Design review: a minibinder for a bacterial sodium:proton antiporter

The binder covers a largely hydrophobic surface of a bacterial sodium:proton antiporter, where helices lie beside a few strands and loops that also carry charged side chains. The starting design has 66 residues in two helices, the first lying mostly against the target's helices and the second reaching across to its strands. All structures and outcomes here are computed predictions, and none has been tested by experiment.

Target sequence: MSWARRIPVVMRLGAHFLGQVVHSGLLTAWLIVRPGPRPRSGLVRIGYENLSETGAAVLGCLVTLTPGSTAVDIDPERRELLLHLLDASNACAVASNIQRRFAIPLQRVFPEKG

Starting binder: SKKAEMYFYLISAFLYYHLLVAYMIFKAFEAAEKGGKEERKVVKLIRKIFKERHKAAMQLTELHNQ

The predicted pose of the binder on its target:
């Protein structure tokens, strides 16, 4: 019984994710083709409180499938996910979006175990 | 055209990596059902793939700047 609620969360994340993958692919293709400059890329850390290490790994994968973000590593000591952003000028907005769209729902599936 | 060929290769690698990442998510859910050692194995694999992808991206950035 207890994990039946996990299936709807996984399905909802999957569906939303597929849309993000398509959008990410289109955006990345445009950035590769366009002339010039000058994305202000950077490394950003986001916290993954209340997620297991497996949950953090899934979060990194989900973030990688979103436009302009890719996971670089997981820092278990700080409970932070290290991301490389193509355009770090929006880092706060990107981090906030990741927490609400992915990290919080994942807490229901991959809770931190004591 | 060297430029077009390079872009085609990068786009293909990008699509392939997205498929690999989707597969890794599936493996992570499977490992979570089994727990313990299987979870640690999958997490270790995923971290390795992230680092290898990041290393490759930095190498491409160096070549572009030269």
């Amino acid at each position: 019984m207890s994990w039946a609620r996990r299936i709807p969360v996984v399905m909802r994340l999957g569906a939303h994710f597929l849309g993000q993958v398509v959008h990410s692919g289109l955006l990345t293709a445009w950035l590769i083709v366009r002339p010039g400059p000058r994305p202000r890329s950077g490394l950003v850390r986001i916290g993954y409180e209340n997620l297991s290490e497996t949950g953090a790994a899934v979060l990194g994968c989900l973030v990688t499938l979103t436009p302009g973000s890719t996971a670089v590593d997981i820092d278990p000591e700080r409970r932070e996910l290290l991301l490389h952003l193509l355009d770090a000028s929006n880092a706060c907005a990107v981090a906030s979006n990741i927490q609400r769209r992915f990290a919080i729902p994942l807490q229901r599936v991959f809770p931190e175990k004591g | 055209s060297k430029k077009a060929e390079m872009y085609f290769y990068l786009i293909s690698a990008f699509l392939y990596y997205h498929l690999l990442v989707a597969y890794m998510i599936f493996k992570a859910f499977e490992a979570a059902e089994k727990g313990g050692k299987e979870e640690r194995k999958v997490v270790k694999l995923i971290r390795k793939i992230f680092k290898e992808r990041h290393k490759a991206a930095m190498q491409l950035t160096e070549l572009h700047n030269q």

Each step alters the incumbent, the best design so far. Residues belong to the binder unless marked as the target's.

1. R47M replaces an arginine in the second helix that forms a salt bridge with target D73, rests against target I74 and hydrogen-bonds to its backbone. The modelled interface deteriorates sharply, and R47 stays. The variant cannot be placed reliably on the target, so its contacts are unknown. Methionine offers neither charge nor a side-chain hydrogen-bond donor, which probably removes a polar anchor.

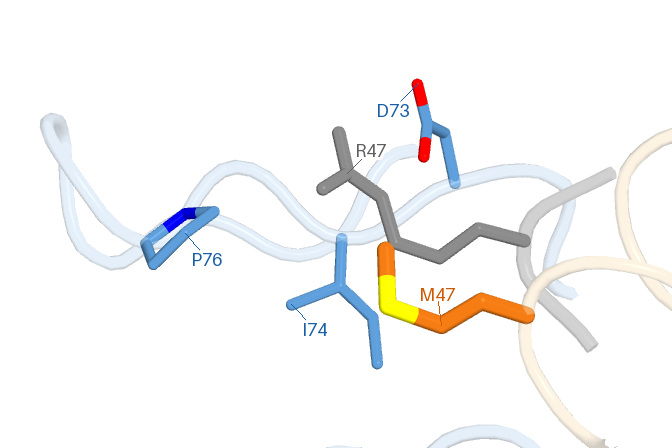
R47M, with the old side chain in gray, the new one in orange and target D73, I74 and P76 in blue. In every panel, a dashed line is a polar contact in that particular model; the discussion ignores those that don't recur across predictions.

2. A32L enlarges a first-helix alanine that touches target F110. Predicted binding is about the same, and the replacement is not kept. Leucine meets the same ring, apparently gaining little from its bulk. Elsewhere, H54 reaches target H84, and E33 loses its salt bridge to target R6.

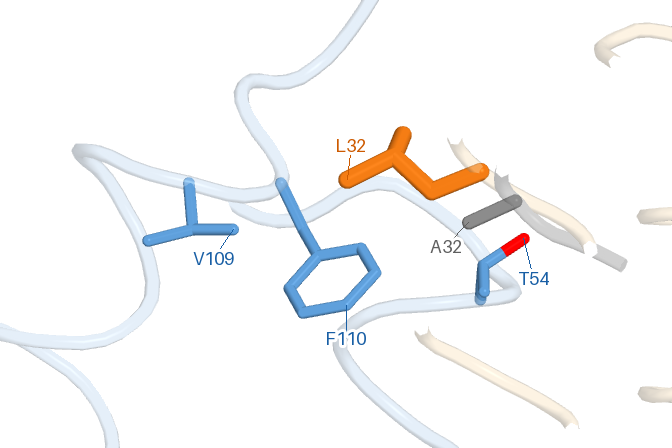
A32L beside target T54, V109 and F110.

3. R47I puts a branched hydrophobic residue in place of the arginine that engages target D73 and I74. The result is a poorer predicted binder and is set aside. Isoleucine still touches target I74, but the salt bridge and backbone hydrogen bond disappear, and I46 leaves target C61. Together with step 1, this suggests that hydrophobic contact cannot substitute for arginine's polar bonds.

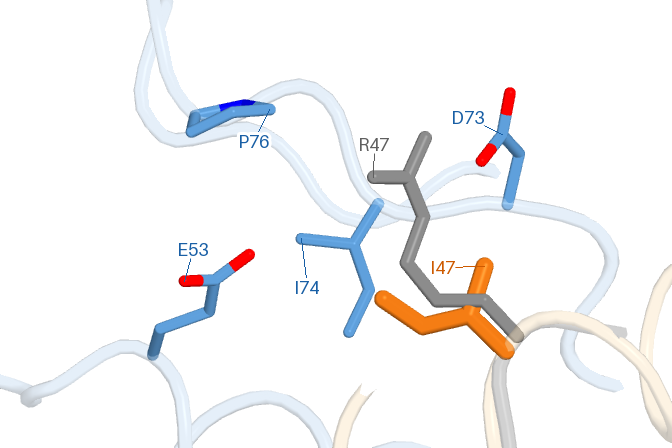
R47I with target E53, D73, I74 and P76.

4. E33K reverses the charge of the glutamate paired with target R6. The modelled interface holds level, so the incumbent stands. Lysine finds no lasting partner, while a few contacts along the second helix come and go. This salt bridge appears dispensable, as step 2 also suggests.

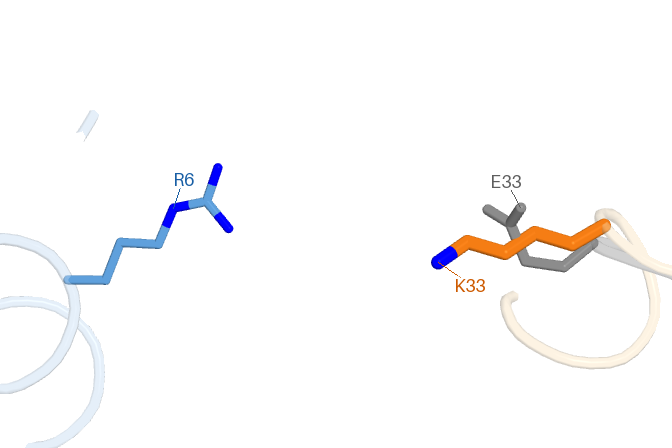
E33K near target R6.

5. R53H and T61I arrive together in the second helix, where R53 leans on target T70 and T61 has no consistent contact. The modelled interface improves, and both are carried forward. Neither new side chain holds a steady contact, although H54 gains target H84 and F29 loses target V10. These contacts do not explain the gain, and neither replacement can be credited alone.

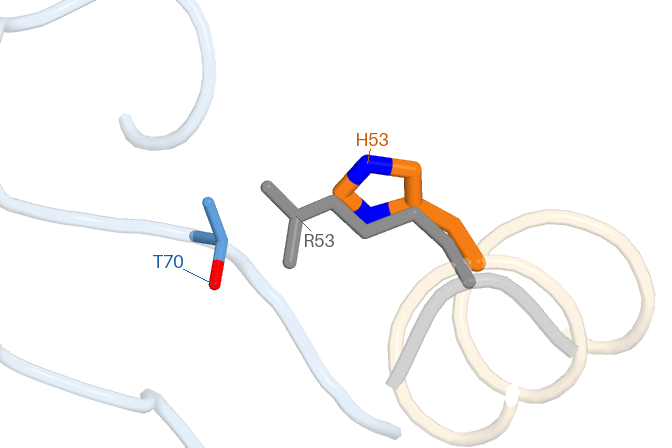
R53H next to target T70.

6. V21M and F29T alter the first helix, where V21 sits against target C61, T64 and L65, and F29 against target V109 and F110. Predicted binding hardly moves, and neither is retained. Methionine keeps valine's partners, whereas threonine only grazes target F110. Meanwhile L15 gains target V21, and I25 gains target V58. Added packing may offset the missing ring, or both positions may simply be tolerant.

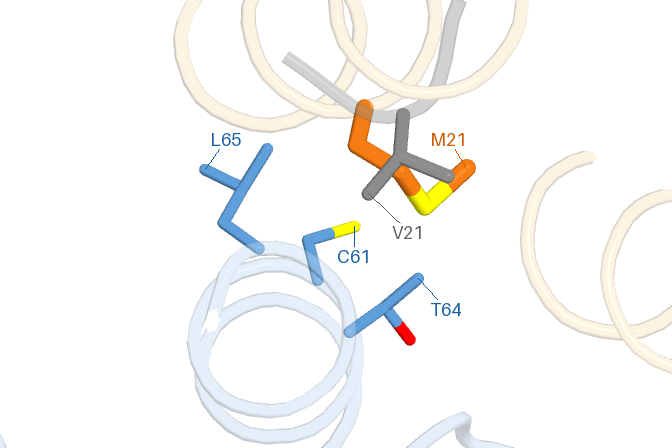
V21M against target C61, T64 and L65.

7. I11V shortens a first-helix side chain that only brushes target I32. The variant is a comparable predicted binder, leaving the incumbent in place. Valine makes no persistent contact, and the original touch probably contributes little.

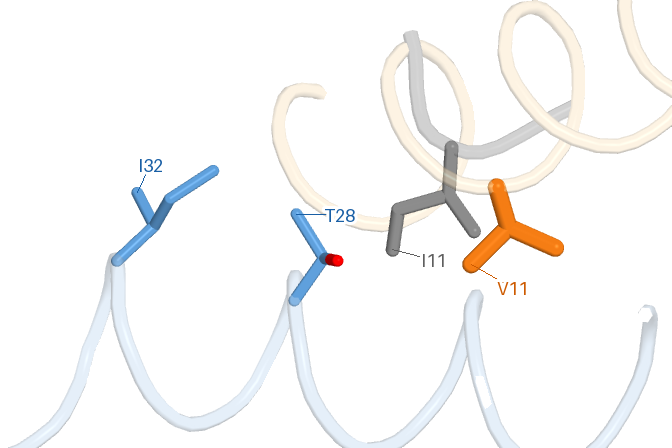
I11V near target T28 and I32.

8. A57L extends a second-helix alanine that has no regular partner on the target. This gives a better predicted binder, which becomes the incumbent. Leucine reaches target I32, while Y7 gains target V33 and F14 gains target A29 and I32. The larger hydrophobic side chain plausibly fills spare room and helps both binder helices settle against this target helix.

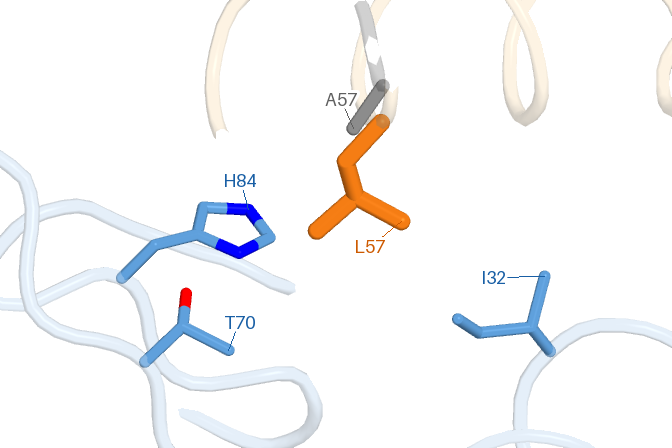
A57L among target I32, T70 and H84.

9. H18Q replaces a first-helix histidine that contacts target S24, G25 and L65 and hydrogen-bonds to the backbone of target T64. There is no clear change in predicted binding, and H18 remains. Glutamine preserves the hydrogen bond and lies against target V21 and L65, while L19 loses target V21. The shared ability to donate that bond may explain the tolerance.

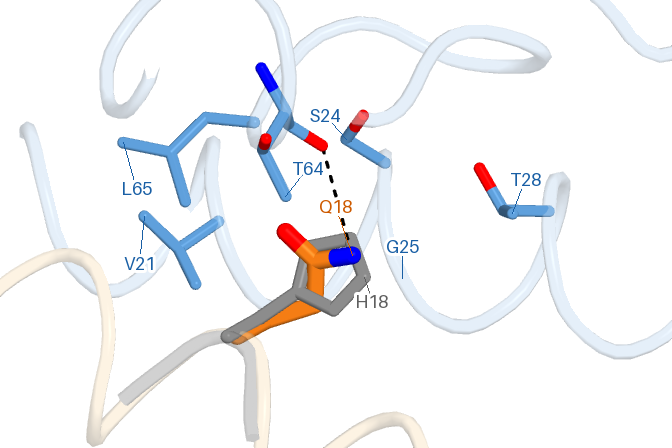
H18Q surrounded by target V21, S24, G25, T64 and L65.

10. F29W enlarges the ring lying on target V109 and F110, while L57A removes the leucine touching target I32. The modelled interface deteriorates, and both are discarded. Tryptophan keeps phenylalanine's partners, but alanine loses hold of the target, and H18 shifts from target S24 and G25 to target V21. Undoing step 8 is the likely cost, although tryptophan's share is not isolated.

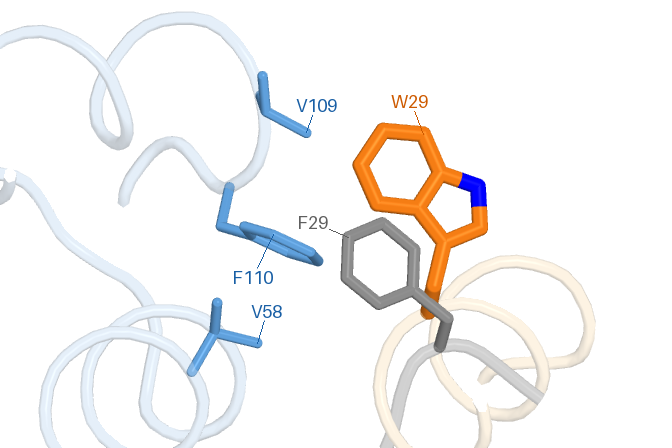
F29W with target V58, V109 and F110.

11. A22L and H64I change an alanine touching target F17 and a histidine, near the binder's end, touching target V33. The pair leaves predicted binding much as it is and is not adopted. Leucine stays on target F17, and isoleucine skims target I32 and R38. Contacts around F14, H18 and L19 rearrange, suggesting that the changes are accommodated without net benefit.

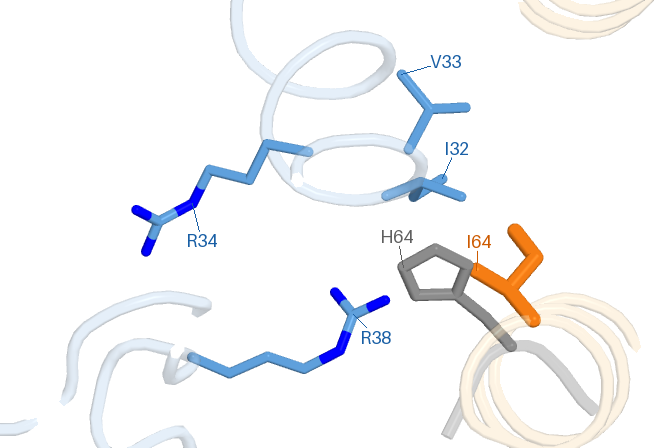
H64I beside target I32, V33, R34 and R38.

12. M58L exchanges a second-helix methionine resting on target H84 for leucine. The modelled interface is neither clearly better nor worse, so M58 stays. Leucine scarcely reaches that histidine, L57 loses target I32, and E39 gains packing with target T54. The benefit of L57 may therefore extend beyond its contact with target I32.

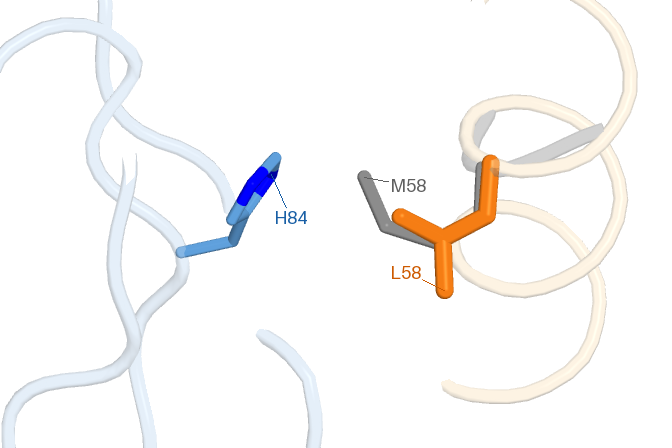
M58L next to target H84.

13. I25W and F50G change residues on different helices that converge on target C61. I25 also touches target L62, and F50 covers target G60, A71 and V72. The variant is a far poorer predicted binder and is rejected. No dependable bound arrangement emerges. Tryptophan may crowd the site, while glycine removes a broad packing surface and may weaken the helix, but their effects cannot be separated.

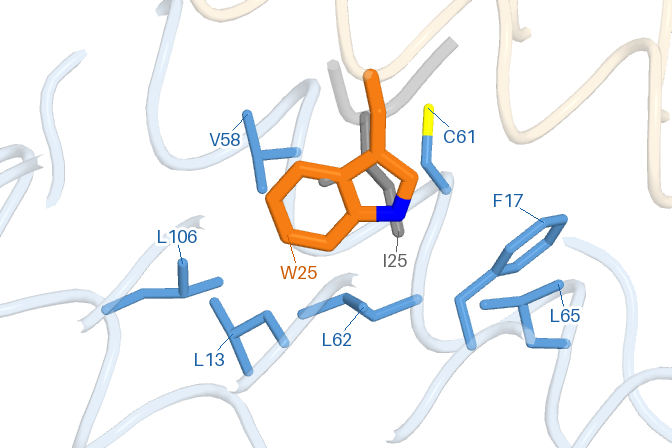
I25W among target F17, V58, C61, L62 and L65.

14. V43I adds a carbon to a second-helix valine lying against target E53 and T54. Predicted binding stays level, and the incumbent is unchanged. Isoleucine meets the same residues, so the extra carbon seems to find nothing useful to fill.

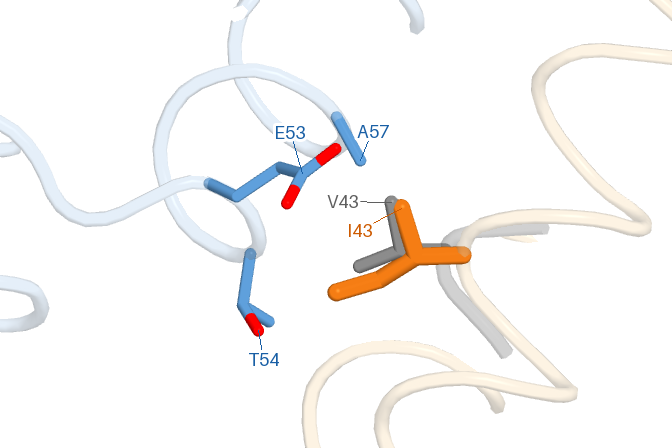
V43I with target E53, T54 and A57.

15. H53T replaces the histidine from step 5, which lightly touches target T70. The modelled interface deteriorates greatly, and H53 is retained. Threonine touches target T70 just as lightly, so local contacts do not explain the loss. Farther away, L15 loses target V22 and V21 loses target T64, while H18 and E39 gain packing. Threonine's beta-branched side chain suits helices poorly and might disturb the binder's shape.

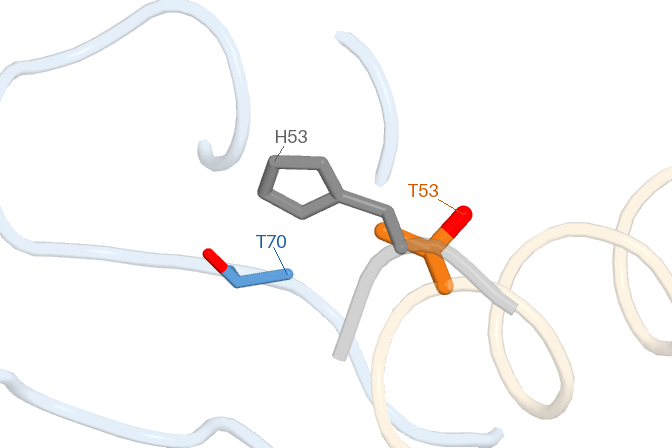
H53T near target T70.

16. H54Y places a larger aromatic ring where histidine contacts V72 and H84 on the target's strands. The modelled interface improves, making this variant the incumbent. Tyrosine keeps both partners and may cover them more fully. Adjustments in the first helix could also contribute: F14 gains target G25, and H18 gains target V21 and a hydrogen bond to the backbone of target G25. In exchange, F14, L15 and Y17 lose target I32, V22 and T64, respectively.

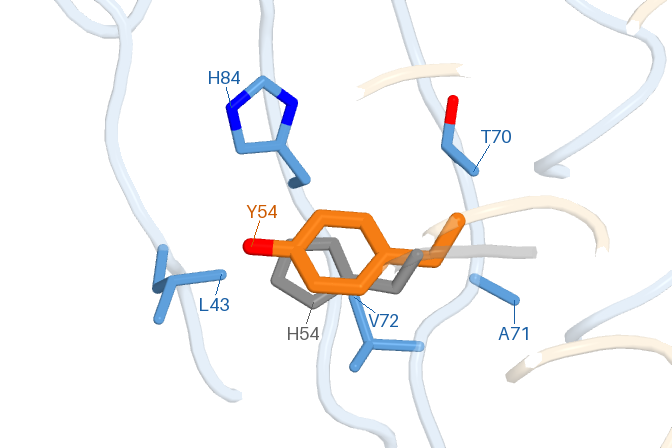
H54Y against target L43, T70, A71, V72 and H84.

The best design overall comes from step 16. It carries R53H, H54Y, A57L and T61I, and is a far better predicted binder than the start, with a confidently modelled interface.

Final binder: SKKAEMYFYLISAFLYYHLLVAYMIFKAFEAAEKGGKEERKVVKLIRKIFKEHYKALMQLIELHNQ

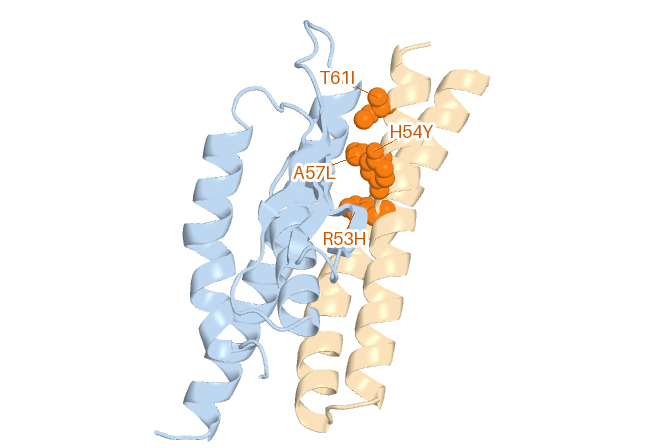
The final complex, with the target in pale blue, the binder in pale orange and side chains that differ from the start as orange spheres.

The predictions favor a hydrophobic centre with a polar anchor beside it. V21, I25 and the aromatic F50 gather around target C61, while R47 bonds to target D73 and the backbone of target I74, and K51 also pairs with that aspartate. Position 18 hydrogen-bonds to the target's backbone and accepts either histidine or glutamine.

Farther along the second helix, the predictions favor tyrosine at 54, over target V72 and H84, and leucine at 57, among target I32, T70 and H84. H53 and I61 are supported as a pair, with I61 touching target I32 in the final model. They argue against hydrophobic substitutes for R47, threonine at 53, a return to alanine at 57, and tryptophan at 25 combined with glycine at 50. Extra bulk at 32 or 43 brings no predicted gain.